# Editing a minibinder against a Sulfobacillus DUF488 protein

The target was a DUF488 domain-containing protein from Sulfobacillus.

Target sequence: MIIDIYQGRLLDPSPEPKVRRILVDRLWPRGIAKNHPAIHQWMPDVAPSAALRQWYHQNRAEYAIFRDRYRRELADNPAWEILRQIAETTPIMLLTYSRNLEASHVPILRASLNEALTQR

Starting binder sequence: SSKEEEDRREMIKAIKDLLEIVRDLKEAIANGAPKSEIEHLREQLIYSKYFLINDFGLTEFVEEVLQ

All structures and binding outcomes here came from computer predictions, and none was measured in an experiment.

## K13Y

The K13Y mutant was predicted to bind more weakly than the starting design. Lys13, on the binder's first helix, had formed hydrogen bonds with the target's Tyr97 and the backbone of its Arg30. A rigid tyrosine ring may be a poor substitute for a flexible chain with an amine at its tip. The mutant could not be placed reliably on the target, so its contacts were unknown, and the starting sequence remained the working design.

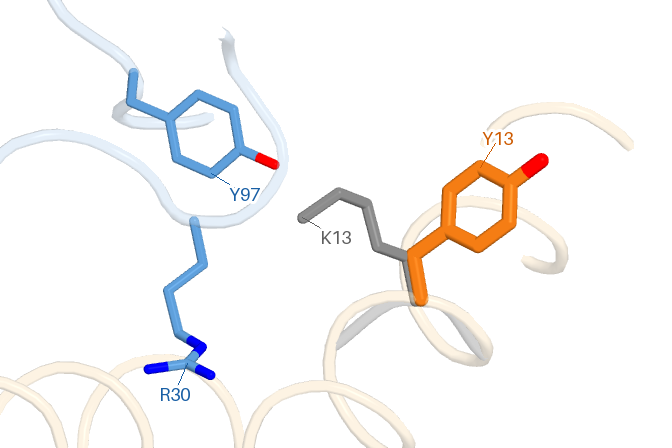
K13Y laid onto the earlier design's pose, with the old side chain in gray, the new one in orange, and target residues Arg30 and Tyr97 in blue. The close-ups each come from a single predicted structure, whose polar contacts are dashed; the discussion ignores those that don't recur across predictions.

## Q44E

Q44E was predicted to strengthen binding greatly. Gln44, on the binder's second helix, had made a hydrogen bond to the target's Arg30. Glutamate turned this into a salt bridge and also rested against the target's Leu27. The two side chains are almost the same shape, so the likely benefit was a negative charge set beside a positive one.

Elsewhere, the binder's Asp17 drew back from Arg30, and its Asp55 traded a backbone hydrogen bond with the target's Arg99 for a salt bridge. This mutant became the working design.

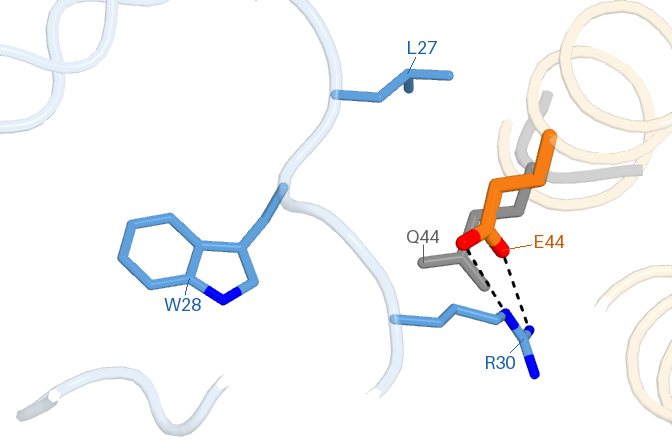
Q44E with target residues Leu27, Trp28 and Arg30.

## I21L

I21L underperformed the working design in silico. Ile21, on the binder's first helix, had lain against the target's Arg30, and leucine did the same. The binder's Asp17 and Asp55 even recovered their earlier contacts, so the interactions did not explain the decline. The two isomers branch at different carbons, and isoleucine may simply have fitted better. It was kept.

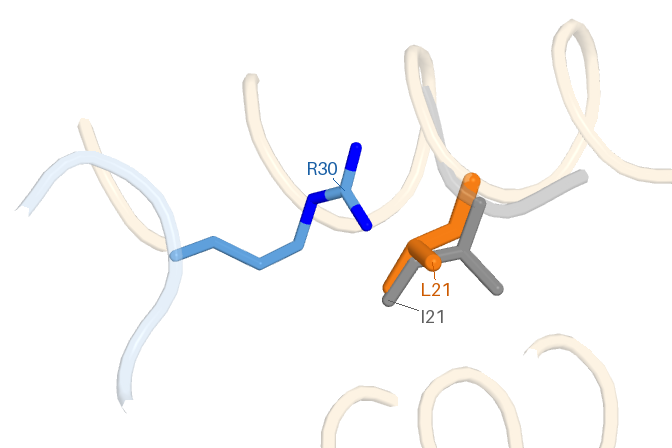
I21L with target residue Arg30.

## A33S

With A33S, predicted binding was essentially unchanged. Position 33 sat in a binder loop, where neither alanine nor serine made a lasting contact with the target. The added hydroxyl apparently had nothing to engage, and the change was not adopted.

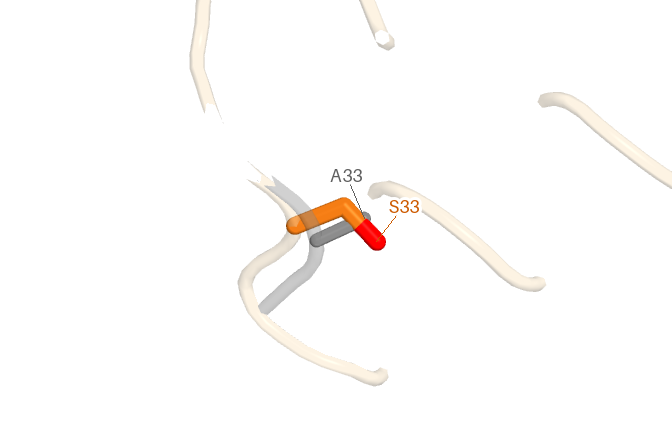
A33S, with no target residue near enough to be drawn.

## E10L

The E10L mutant was predicted to bind far more weakly. Glu10, on the binder's first helix, had formed salt bridges with the target's Arg9 and Arg99. Leucine had no charge to offer them and made no steady contact at all.

The binder's Phe51 also lost touch with Arg99, Asp55 fell back from a salt bridge to a backbone hydrogen bond, and Glu44 left the target's Leu27. Although Asp17 returned to the target's Arg30, the pattern suggested that Glu10 helped seat the wider interface. It stayed.

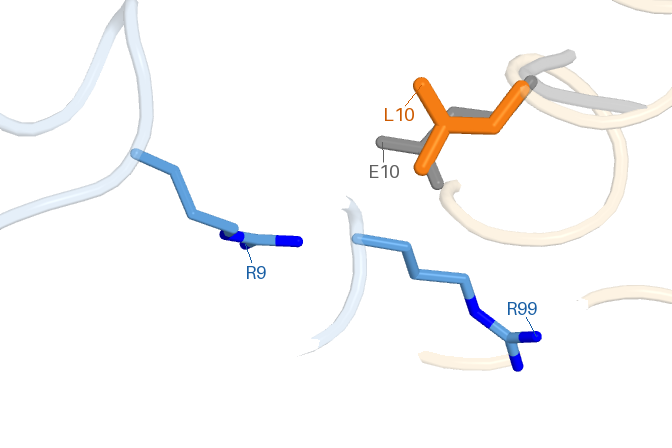
E10L with target residues Arg9 and Arg99.

## E43G

Predicted binding was sharply reduced by E43G. From the binder's second helix, Glu43 had made salt bridges with the target's Arg26 and Arg53 while leaning on Arg26 and Leu27. Glycine, with no side chain, only grazed Leu27. Losing both charge and bulk probably accounted for the drop, though glycine also tends to destabilize helices. The change was discarded.

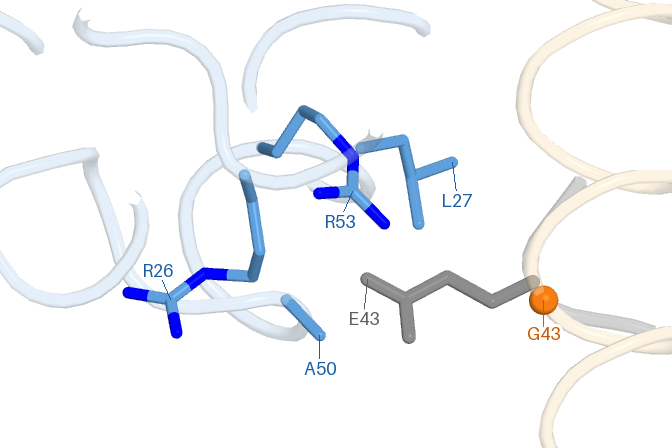
E43G with target residues Arg26, Leu27, Ala50 and Arg53.

## E10D

E10D was expected to reduce affinity substantially. Aspartate preserved the negative charge at binder position 10 and still formed a salt bridge with the target's Arg99, but it no longer paired with Arg9 or lay snugly against Arg99. Aspartate is one carbon shorter than glutamate. Taken with the leucine result, this implied that the site needed both charge and reach, and Glu10 was retained.

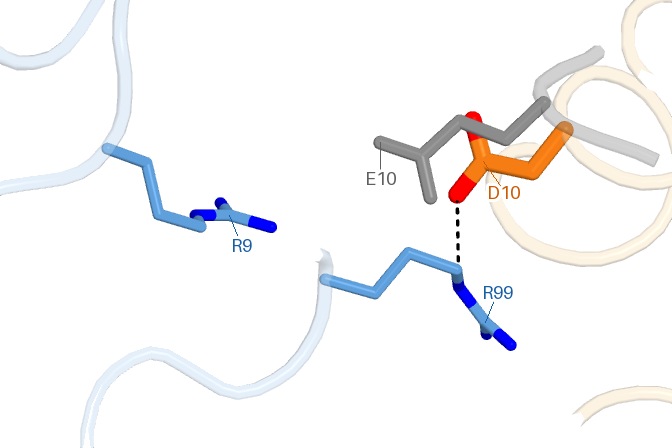
E10D with target residues Arg9 and Arg99.

## K13L

K13L fell far below the working design in silico. The binder's Lys13 had donated hydrogen bonds to the target's Tyr97 and Arg30 backbone, whereas leucine, whose side chain cannot form them, found no stable partner. The binder's Glu44 also slipped off the target's Leu27. Both tyrosine and leucine had now fared worse here, suggesting that lysine's long chain and terminal amine mattered. The working design kept it.

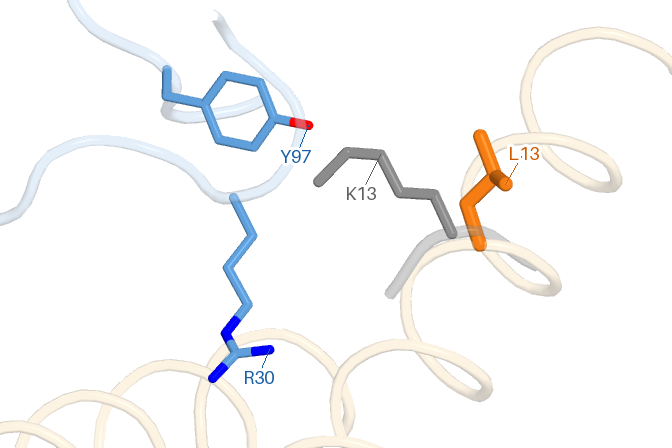
K13L with target residues Arg30 and Tyr97.

## D17Q

D17Q was predicted to weaken binding severely. Asp17, on the binder's first helix, had only brushed the target's Arg30, and the mutant gave no trustworthy bound structure to compare. So faint a contact did not explain so large an effect. Aspartate's charge may have attracted the arginine from a distance, or the longer glutamine may have crowded it. The change was dropped.

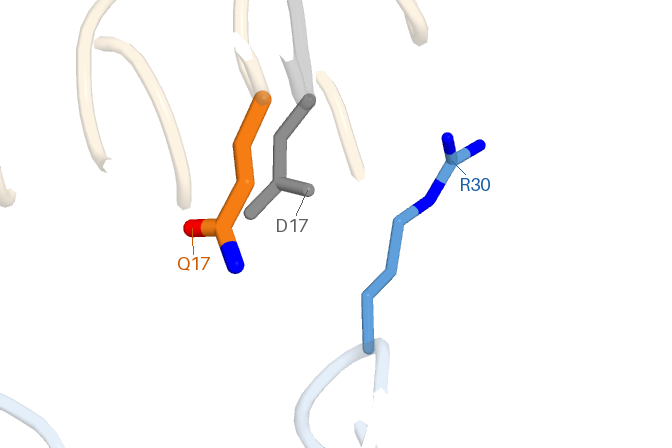
D17Q with target residue Arg30.

## D55E

The D55E mutant was predicted to bind less tightly. Asp55, on the binder's second helix, had rested against the target's Arg99 and formed a salt bridge with it. Glutamate kept both interactions and added a backbone hydrogen bond, so the contacts offered no explanation. One possibility was that a longer, more flexible side chain cost more to hold in place when aspartate already reached. Asp55 remained.

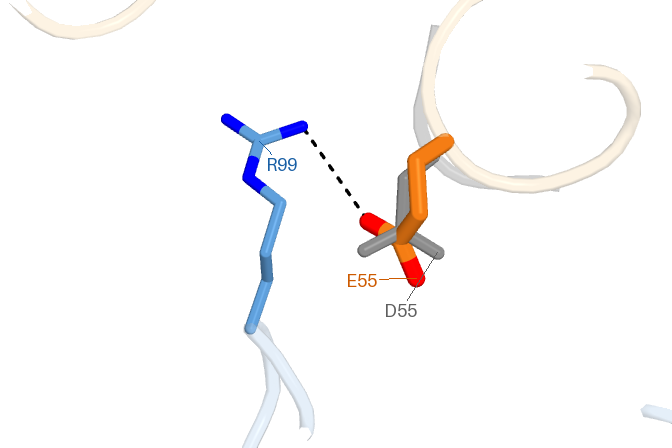
D55E with target residue Arg99.

## Y47H

Y47H left predicted binding about where it was. Tyr47, on the binder's second helix, had sat against the target's Leu27, and the smaller histidine ring kept that contact. The binder's Asp55 gained a backbone hydrogen bond to the target's Arg99, while Glu43 lost its salt bridge to the target's Arg26. Tyrosine itself seemed dispensable, but histidine brought no advantage and was not carried forward.

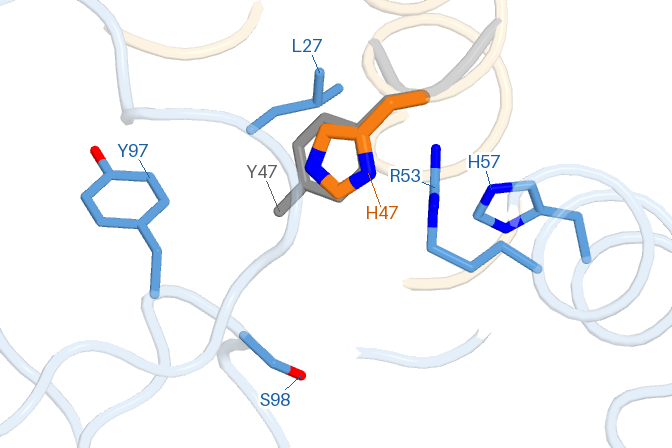
Y47H with target residues Leu27, Arg53, His57, Tyr97 and Ser98.

## F51E

F51E made no appreciable difference to predicted binding. On the binder's second helix, Phe51 had pressed against the target's Tyr97 and Arg99. Glutamate kept only a glancing contact with Arg99 and formed no salt bridge. The ring evidently contributed little overall, and merely placing an acid near an arginine was not enough to help. The working design stayed as it was.

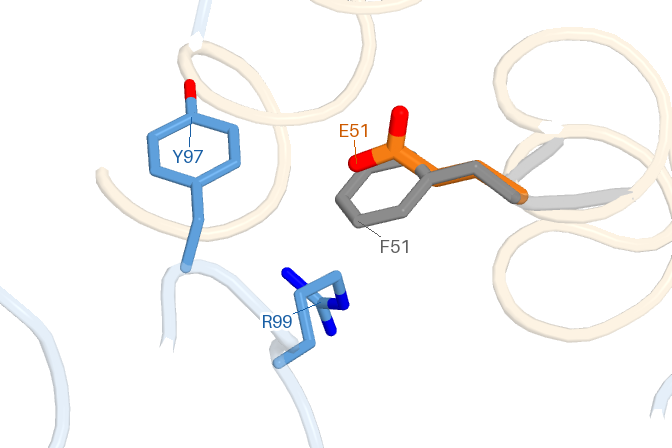
F51E with target residues Tyr97 and Arg99.

## Y47D

Y47D was expected to enhance affinity. Aspartate at binder position 47 kept tyrosine's contact with the target's Leu27, and it added a salt bridge to Arg53 and a hydrogen bond to His57. The binder's Tyr50 gave up its hydrogen bond to the target's Gln58.

Tyrosine, histidine and aspartate all touched Leu27, so the gain probably came from a carboxylate positioned to engage the target helix bearing Arg53 and His57. The working design now carried Q44E/Y47D.

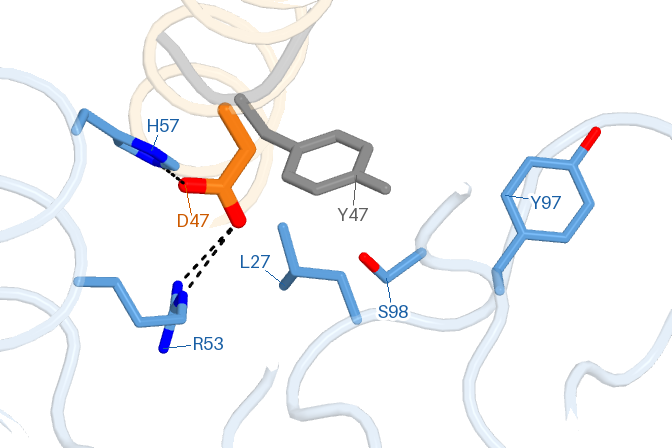
Y47D with target residues Leu27, Arg53, His57, Tyr97 and Ser98.

## E6K

Predicted binding held roughly level with E6K. Glu6, on the binder's first helix, had made no consistent contact with the target. Lysine put a positive charge close to the target's Arg9, which might have been repulsive, but a flexible side chain at the edge of an interface can often swing away. The change was not kept.

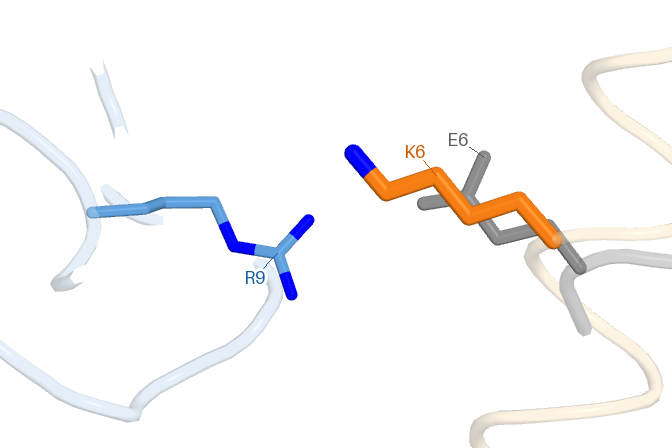
E6K with target residue Arg9.

## A33S on the Q44E/Y47D design

In this background, A33S again had no notable effect on predicted binding. Both alanine and serine in the binder loop stayed clear of the target. The binder's Glu10 settled more closely against the target's Arg99, with no apparent benefit, and Ala33 was left in place.

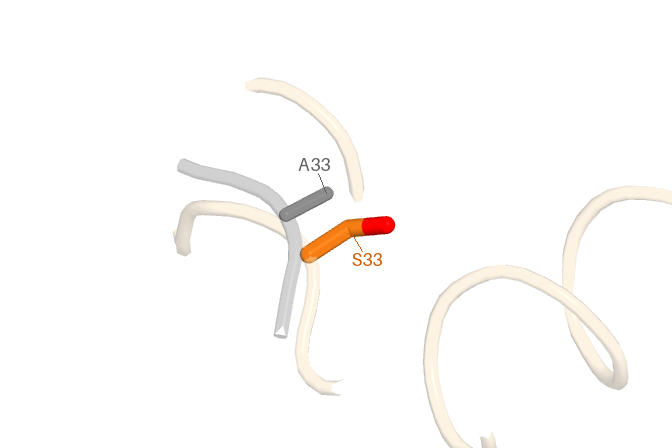
A33S, with no target residue within drawing range.

## N54D

N54D was predicted to weaken binding. Asn54, on the binder's second helix, had formed a hydrogen bond with the backbone of the target's His57 and lain against Arg60. Aspartate scarcely reached either, and the binder's Glu43 lost its salt bridge to the target's Arg53.

Asparagine's amide can donate a hydrogen bond to a backbone carbonyl, which a charged aspartate cannot. That was the probable cost, and the nearby arginine did not make up for it. Asn54 was retained.

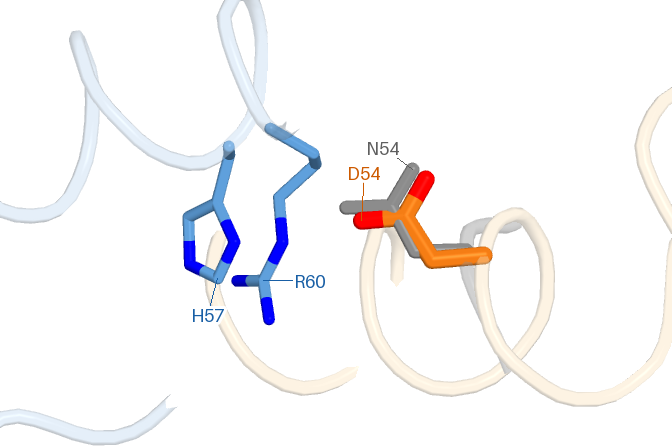
N54D with target residues His57 and Arg60.

## F51K

F51K outperformed the working design in silico. The binder's Phe51 had rested on the target's Arg99, while lysine made only light contact with Tyr97 and Arg99. These contacts did not account for the gain. Glutamate here had been neutral in an earlier background, so removing the ring was probably not the whole reason. Lysine may have stabilized the binder's own helix, with Asp47 and Asp55 each a turn away, but that was only an inference. The change was kept.

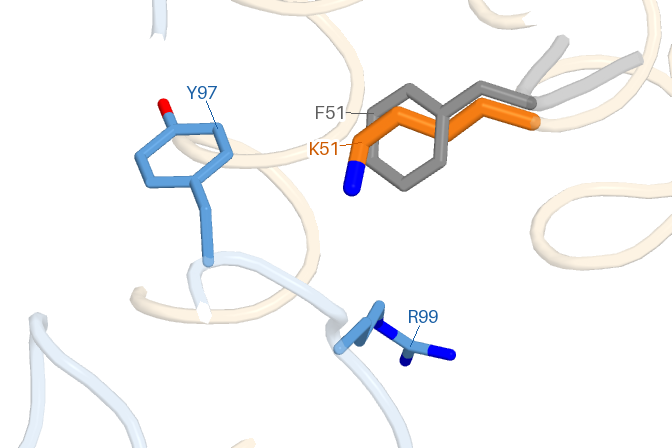
F51K with target residues Tyr97 and Arg99.

## The Q44E/Y47D/F51K design

The best design overall carried Q44E/Y47D/F51K. It was predicted to bind far more tightly than the starting design, and its interface was modelled with confidence.

Final binder sequence: SSKEEEDRREMIKAIKDLLEIVRDLKEAIANGAPKSEIEHLREELIDSKYKLINDFGLTEFVEEVLQ

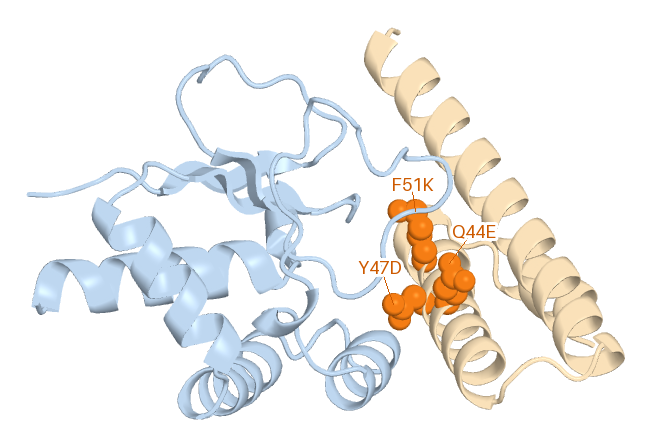
The whole final complex, with the target in pale blue, the binder in pale orange, and side chains that differ from the start as orange spheres.

## What this target wants from a binder

The predictions favor precisely placed acids facing the target's arginines. On the binder, that means Glu44 for Arg30, Glu43 and Asp47 for Arg53, Glu10 for Arg9 and Arg99, and Asp55 for Arg99. Length matters too, with glutamate preferred at position 10 and aspartate at 55. The binder's Asp7, Glu20 and Asp24 also formed salt bridges in the final model, and Tyr50 and Phe56 provided packing, but none of these was varied.

The predictions also favor hydrogen bond donors facing the target's backbone, namely binder Lys13 at Arg30 and Asn54 at His57. Ile21 and Asp17 are best kept beside the target's Arg30, and lysine is preferred at binder position 51, for unclear reasons. Binder positions 6 and 33 tolerated the changes tried.

The changes to avoid are hydrophobic replacements for the binder's Glu10 or Lys13, stripping the side chain from Glu43, and adding an acid at the cost of a hydrogen bond, as at Asn54. Even swaps that looked conservative, such as E10D, I21L and D55E, reduced predicted binding.